Mutations in a Minibinder Against a Gemmataceae Carboxypeptidase Regulatory-like Domain

The target was a carboxypeptidase regulatory-like domain-containing protein from Gemmataceae.

Target sequence: MANFKFPRRFLRGFLGLALVFTGTACSQDSRTPVYPVQGELRYRGKPVAGAWVVFHATQGDRLRALKPFGKTDASGAFQLRTYEGTDGAPAAEYAVTVTWPGPIPKGDPDATEGPDQFRGRYADPTQSKWKVRIEPGENRLPRMDLESADRPG

Starting binder sequence: EEFDEEMLKELSGFSERYKPEFINFLSQYDLGDEEFKKEFRKFYKKFPKKFRRFLRKFFRRYFRKFLQ

All structures and binding effects below were predicted by computation, and none was measured experimentally.

(1) The first mutant changed Asn24 to Gly in helix 2 of the starting binder, which served as the current lead and had no reliably modelled position on the target. When this mutation was applied, predicted binding went down. The mutant could not be placed reliably either, although glycine's flexibility may have weakened the helix.

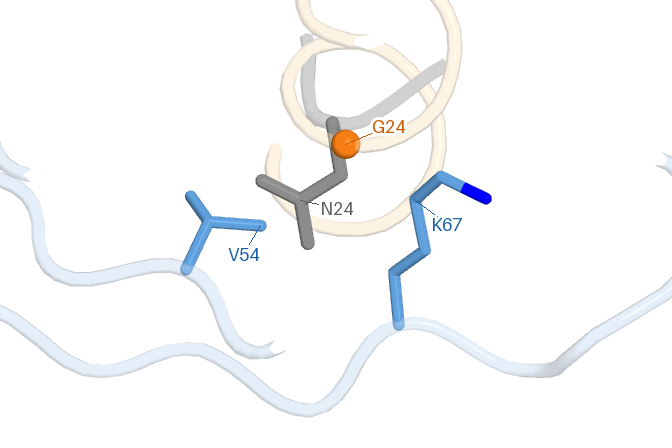
Asn24 to Gly near target Val54 and Lys67, with the old binder superposed on the new pose (old side chain gray, new orange, target residues blue). The close-ups each come from a single predicted structure, whose polar contacts are dashed; only those that persist from model to model count as bonds in the text.

(2) Glu16 to Phe and Gln28 to Glu were combined in helix 2, where neither original residue had assignable contacts. With both, the modelled complex seemed about as tightly bound, and the lead stood. Glu28 formed a salt bridge with target Arg31 and lay against Tyr83, while Phe16 found no consistent partner.

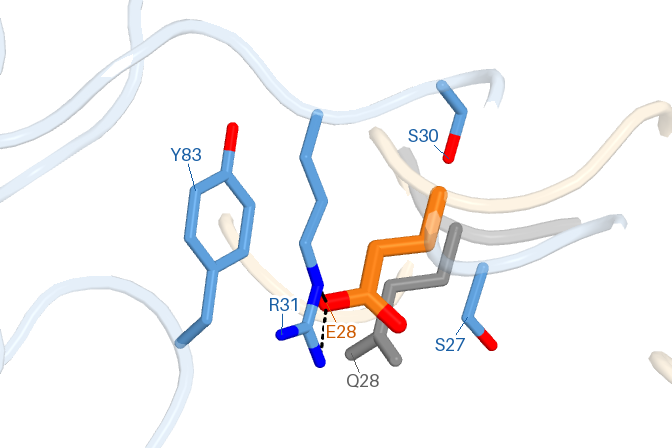
Gln28 to Glu near target Arg31 and Tyr83, with the old binder superposed.

(3) Binder Asn24, its partners still unknown, was next changed to Ala. This was predicted to be an affinity-reducing change, and the binding mode stayed uncertain. Since alanine suits helices, the losses with both Gly and Ala suggested that the asparagine side chain itself mattered.

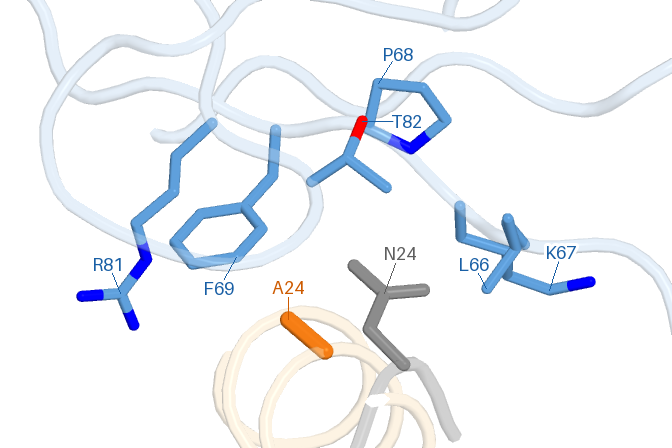
Asn24 to Ala near target Leu66, Lys67 and Thr82.

(4) Arg17 to Asn and Glu21 to Asp altered another pair of helix 2 residues without defined contacts. The pair could be thought of as neutral for predicted binding and was not kept. Asn17 touched target Trp52 and hydrogen-bonded to Glu113, while Asp21 met Phe69 and formed a salt bridge with Arg81. These complementary contacts brought no evident advantage.

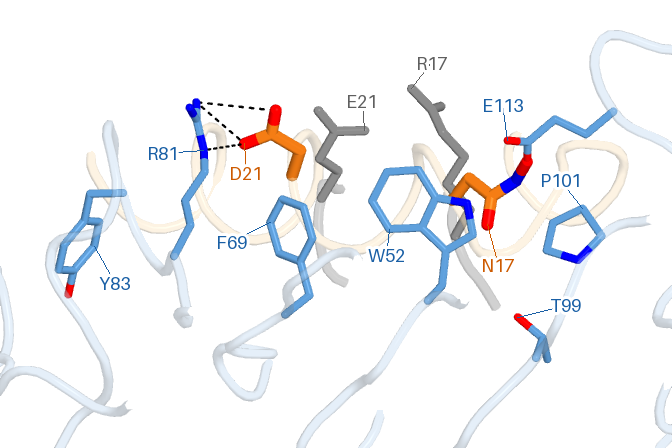
Arg17 to Asn and Glu21 to Asp near target Trp52, Phe69, Arg81 and Glu113.

(5) In helix 1, binder Phe3, which had no established partner, was changed to Leu. When this was applied, predicted binding stayed flat. Exchanging one hydrophobic side chain for another left the placement unresolved and the lead unchanged.

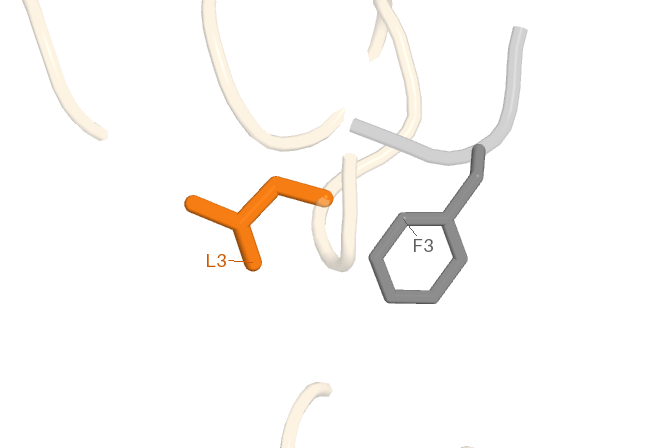
Phe3 to Leu with the old binder superposed and no target residue close enough to draw.

(6) Glu1 to Asp shortened the binder's first residue, whose contacts were likewise unknown. With it, the computed complex seemed just as tightly bound, and the lead stood. No dependable pose emerged, and a charge-preserving change at a chain end probably altered little.

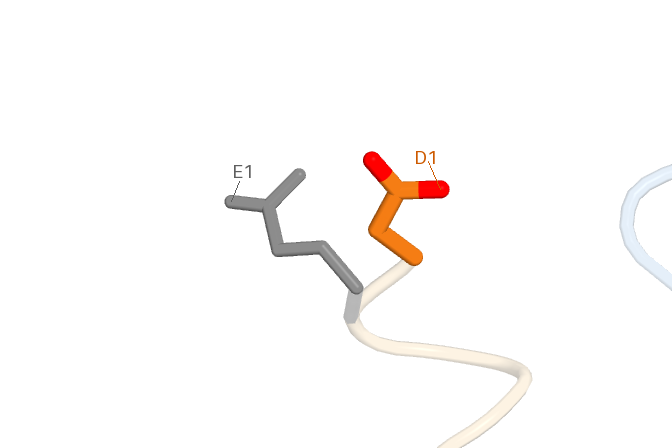
Glu1 to Asp with the old binder superposed and no target residue within drawing range.

(7) Phe3 to Tyr added a hydroxyl to the binder's still unplaced helix 1 ring. The variant was predicted to be affinity-neutral and was set aside. Tyr3 made no persistent target contact, suggesting, as Leu had, that this side chain mattered little.

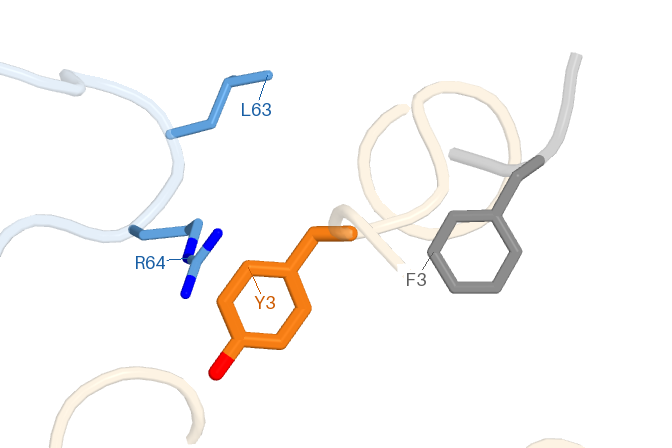
Phe3 to Tyr near target Leu63 and Arg64, with the old binder superposed.

(8) Glu5 to Asp in helix 1 accompanied Lys19 to Gln in helix 2, neither position having known partners. The pair amounted to a large upgrade to predicted binding and became the current lead. In the now defined pose, Asp5 touched target Leu63 and formed a salt bridge with Arg64, while Gln19 lay against Lys67. Removing a positive charge beside that lysine may have relieved repulsion, but neither mutation was tested alone.

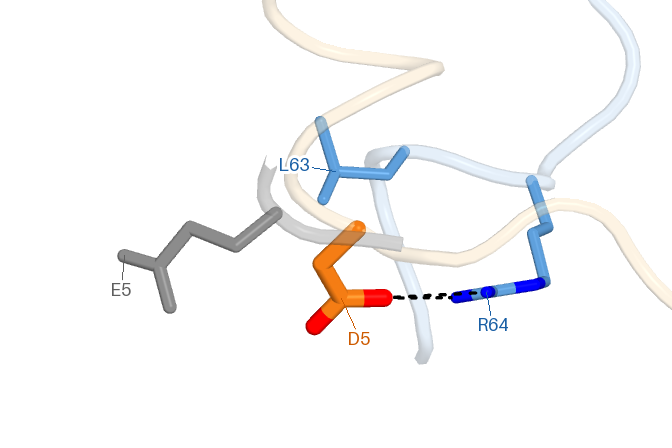
Glu5 to Asp near target Leu63 and Arg64, with the old binder superposed.

(9) Pro20 to Ala replaced a helix 2 residue that rested on target Val54, Lys67 and Phe69. When it was applied, predicted binding went up, and the mutant became the current lead. Ala20 retained Lys67 and Phe69, while binder Glu16 gained contacts with Val54 and His56 and a salt bridge with Lys67. Binder Phe3 and Asp5 lost their hold on the target's Leu63–Arg64 segment. Alanine probably allowed a more regular helix while remaining small enough to fit.

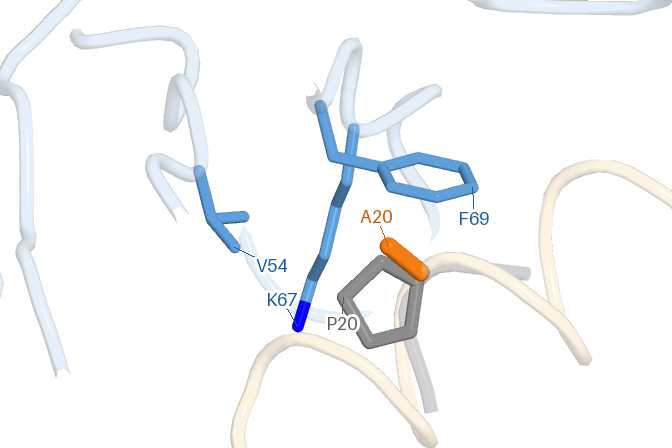
Pro20 to Ala near target Val54, Lys67 and Phe69.

(10) Tyr62 to Phe removed a hydroxyl from a helix 4 residue with no stable target contact. With it, the modelled complex seemed about as tightly bound, and the lead stood. Phe62 was equally disengaged, which probably explained the indifference.

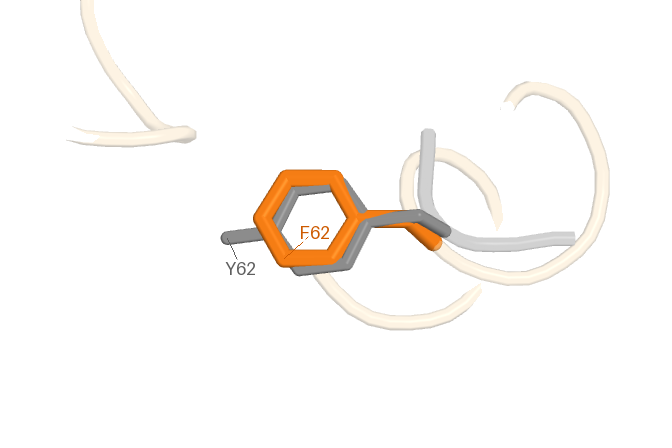
Tyr62 to Phe with no target residue near enough to draw.

(11) Binder Arg17, which lay against target Trp52, was changed to Leu. This was predicted to be a strongly affinity-reducing change and was rejected. Leu17 touched both Trp52 and Phe69, the pose moved, and binder Ser27 reached target Leu66. The added hydrophobic contacts did not explain the loss. The position may have needed a polar group near target Glu113, as the tolerated Asn17 had provided.

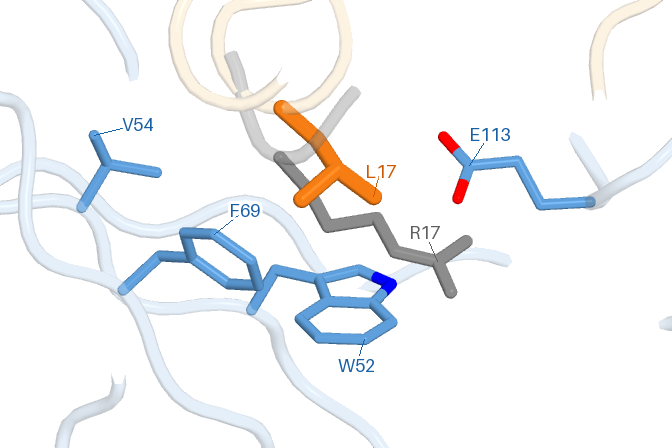
Arg17 to Leu near target Trp52, Phe69 and Glu113.

(12) Leu8 to Lys introduced a charge where helix 1 only grazed target Arg64. It could be regarded as neutral for predicted binding and was not retained. Lys8 had no lasting target contact, but there had apparently been little to lose.

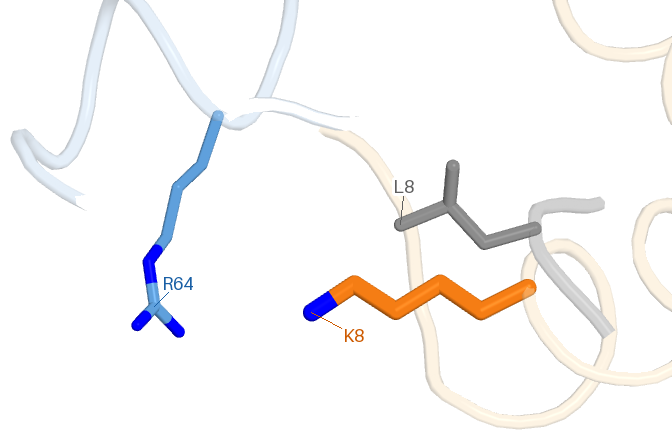
Leu8 to Lys near target Arg64.

(13) Ser15 to Pro altered the loop preceding helix 2, where the serine hydrogen-bonded to target Glu113. When it was applied, predicted binding went down, so the lead stood. Pro15 still touched Glu113 but could not donate a hydrogen bond. Binder Glu16 also exchanged its His56 contact and Lys67 salt bridge for a hydrogen bond to target Thr97, so the cost may have extended beyond position 15.

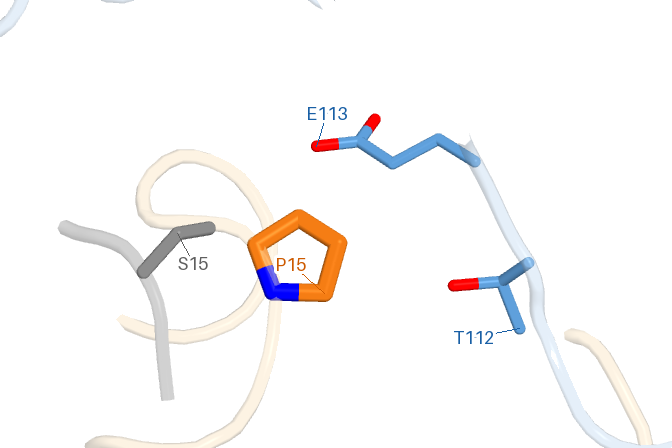
Ser15 to Pro near target Thr112 and Glu113.

(14) Binder Ala20, seated against target Lys67 and Phe69, was changed to Asn. With it, the predicted complex seemed far more loosely bound, and Ala was kept. The mutant could no longer be positioned with confidence. A larger, polar amide probably fitted poorly in a close site that had accommodated compact, nonpolar Ala and Pro.

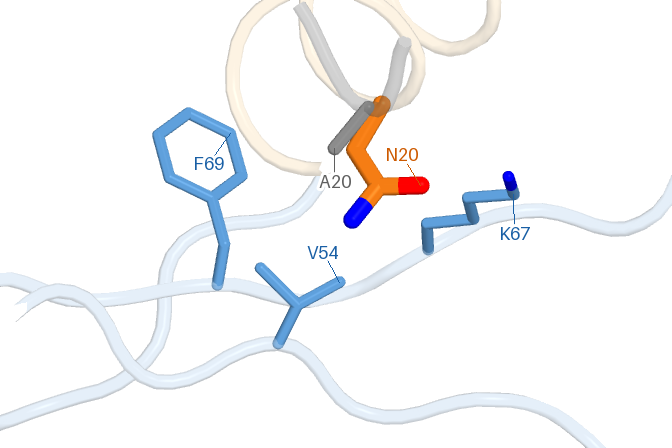
Ala20 to Asn near target Val54, Lys67 and Phe69, superposed on the earlier design's pose.

(15) Tyr18 to Asn replaced a helix 2 residue that leaned on target Thr112 and hydrogen-bonded to its backbone. The variant was predicted to reduce affinity and was discarded. Asn18, apparently too short, made no consistent target contact, and the salt bridge from binder Glu16 to target Lys67 also disappeared.

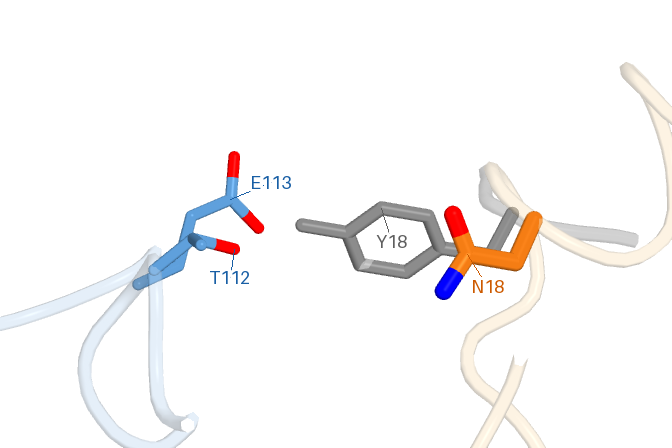
Tyr18 to Asn near target Thr112 and Glu113.

(16) Glu16 to Leu replaced a binder residue that touched target Val54 and His56 and paired with Lys67. It counted as an upgrade to predicted binding and became the current lead. The pose shifted, and Leu16 contacted Val54, His56, Thr97 and Ala123. An uncharged side chain fitting this partly nonpolar patch apparently outweighed the lost salt bridge.

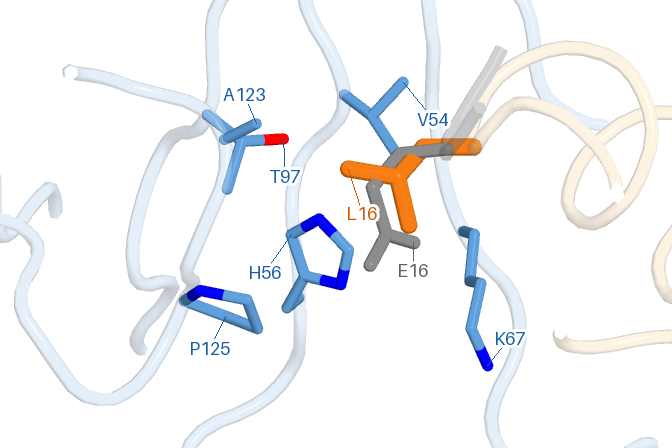
Glu16 to Leu near target Val54, His56, Lys67, Thr97 and Ala123.

(17) Asn24 to Asp was combined with Tyr62 to Phe. Binder Asn24 touched target Leu66 and Thr82 and hydrogen-bonded to the backbones of Lys67 and Thr82, while Tyr62 remained disengaged. When both were applied, predicted binding fell sharply, and the lead stood. No reliable pose survived. Because Phe62 alone had been neutral in an earlier lead, Asp24 was the likelier cause. Like Gly and Ala, it lacked the amide that can donate hydrogen bonds to backbone carbonyls.

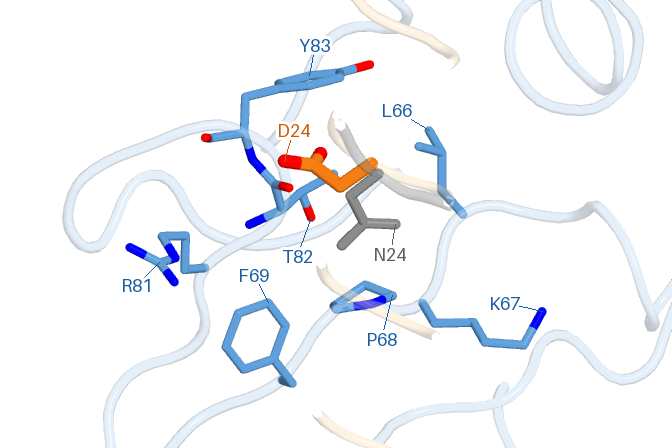
Asn24 to Asp near target Leu66, Lys67 and Thr82, superposed on the earlier design's pose.

(18) Leu16 to Pro and Ala20 to Pro replaced the binder residues covering, respectively, the target's Val54, His56, Thr97 and Ala123 patch and its Lys67 and Phe69. With both, the modelled complex seemed much more loosely bound, and neither was kept. In a displaced pose, Pro16 reached only target Thr99, while Pro20 touched Val54, Lys67 and Phe69. Binder Phe14 and Tyr18 lost their packing against target Thr112, and new contacts, including a salt bridge from binder Lys50 to target Asp108, did not compensate. The prolines probably distorted helix 2, and Pro20 had already compared poorly with Ala.

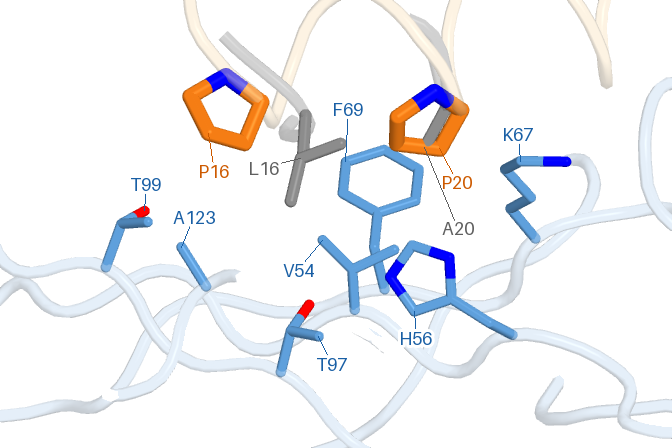
Leu16 to Pro and Ala20 to Pro near target Val54, Lys67, Phe69 and Thr99.

(19) Leu16 to Asn was combined with Gln28 to Lys. Binder Leu16 occupied the patch around target Val54, and Gln28 rested on Tyr83. The pair was predicted to enhance affinity and was carried forward. Asn16 kept Val54 and His56 while hydrogen-bonding to Thr97 and the Ala123 backbone. Lys28 kept Tyr83, hydrogen-bonded to its backbone and formed a salt bridge with target Glu84. As the pose shifted, binder Asp5 regained target Arg64 and Leu8 met Leu63 and Arg64, while Phe14 and Tyr18 left Thr112. The new polar bonds plausibly helped, although the mutations' contributions were not separated.

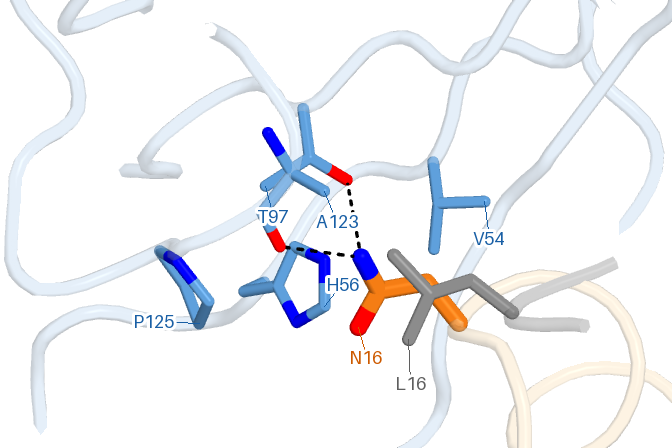
Leu16 to Asn near target Val54, His56, Thr97 and Ala123.

The best design overall carried Glu5 to Asp, Glu16 to Asn, Lys19 to Gln, Pro20 to Ala and Gln28 to Lys. It had a confidently modelled interface and far better predicted binding than the start.

Final binder sequence: EEFDDEMLKELSGFSNRYQAEFINFLSKYDLGDEEFKKEFRKFYKKFPKKFRRFLRKFFRRYFRKFLQ

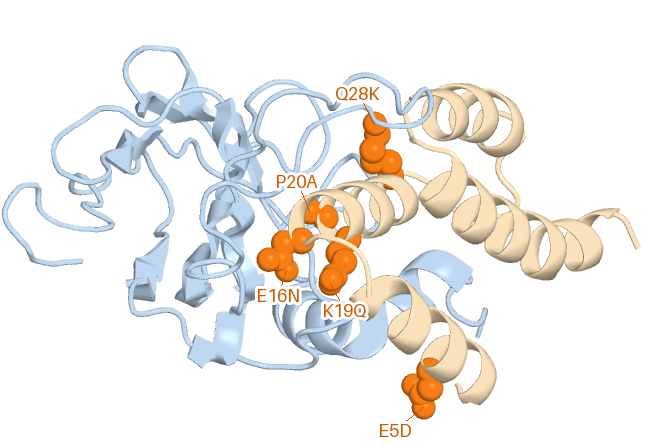
The final complex, with the target pale blue, the binder pale orange and side chains differing from the start as orange spheres.

The predictions favored an interface carried by binder helix 2. Position 20 did best with a small, nonpolar Ala against target Lys67 and Phe69, and position 24 with Asn bonding to the Lys67 and Thr82 backbones. Position 16 suited a medium-sized, uncharged residue over target Val54 and His56, either Leu or, alongside Lys28, Asn. Binder Arg17, Glu21 and Lys28 complemented target Glu113, Arg81 and Glu84 in charge while lying against Trp52, Phe69 and Tyr83, respectively.

At the margins, binder Asp5 and Leu8 met the target's Leu63–Arg64 segment, Pro48 and Lys49 met Thr112 and Asp110, and Leu31, Phe58 and Tyr62 gathered around target Phe6. Asp5 and Gln19 were favored as a pair. The predictions argued against Gly, Ala or Asp at binder position 24, Asn at 20, Leu at 17, Pro at 15, prolines at 16 and 20 together, and, while it still reached target Thr112, shortening Tyr18 to Asn.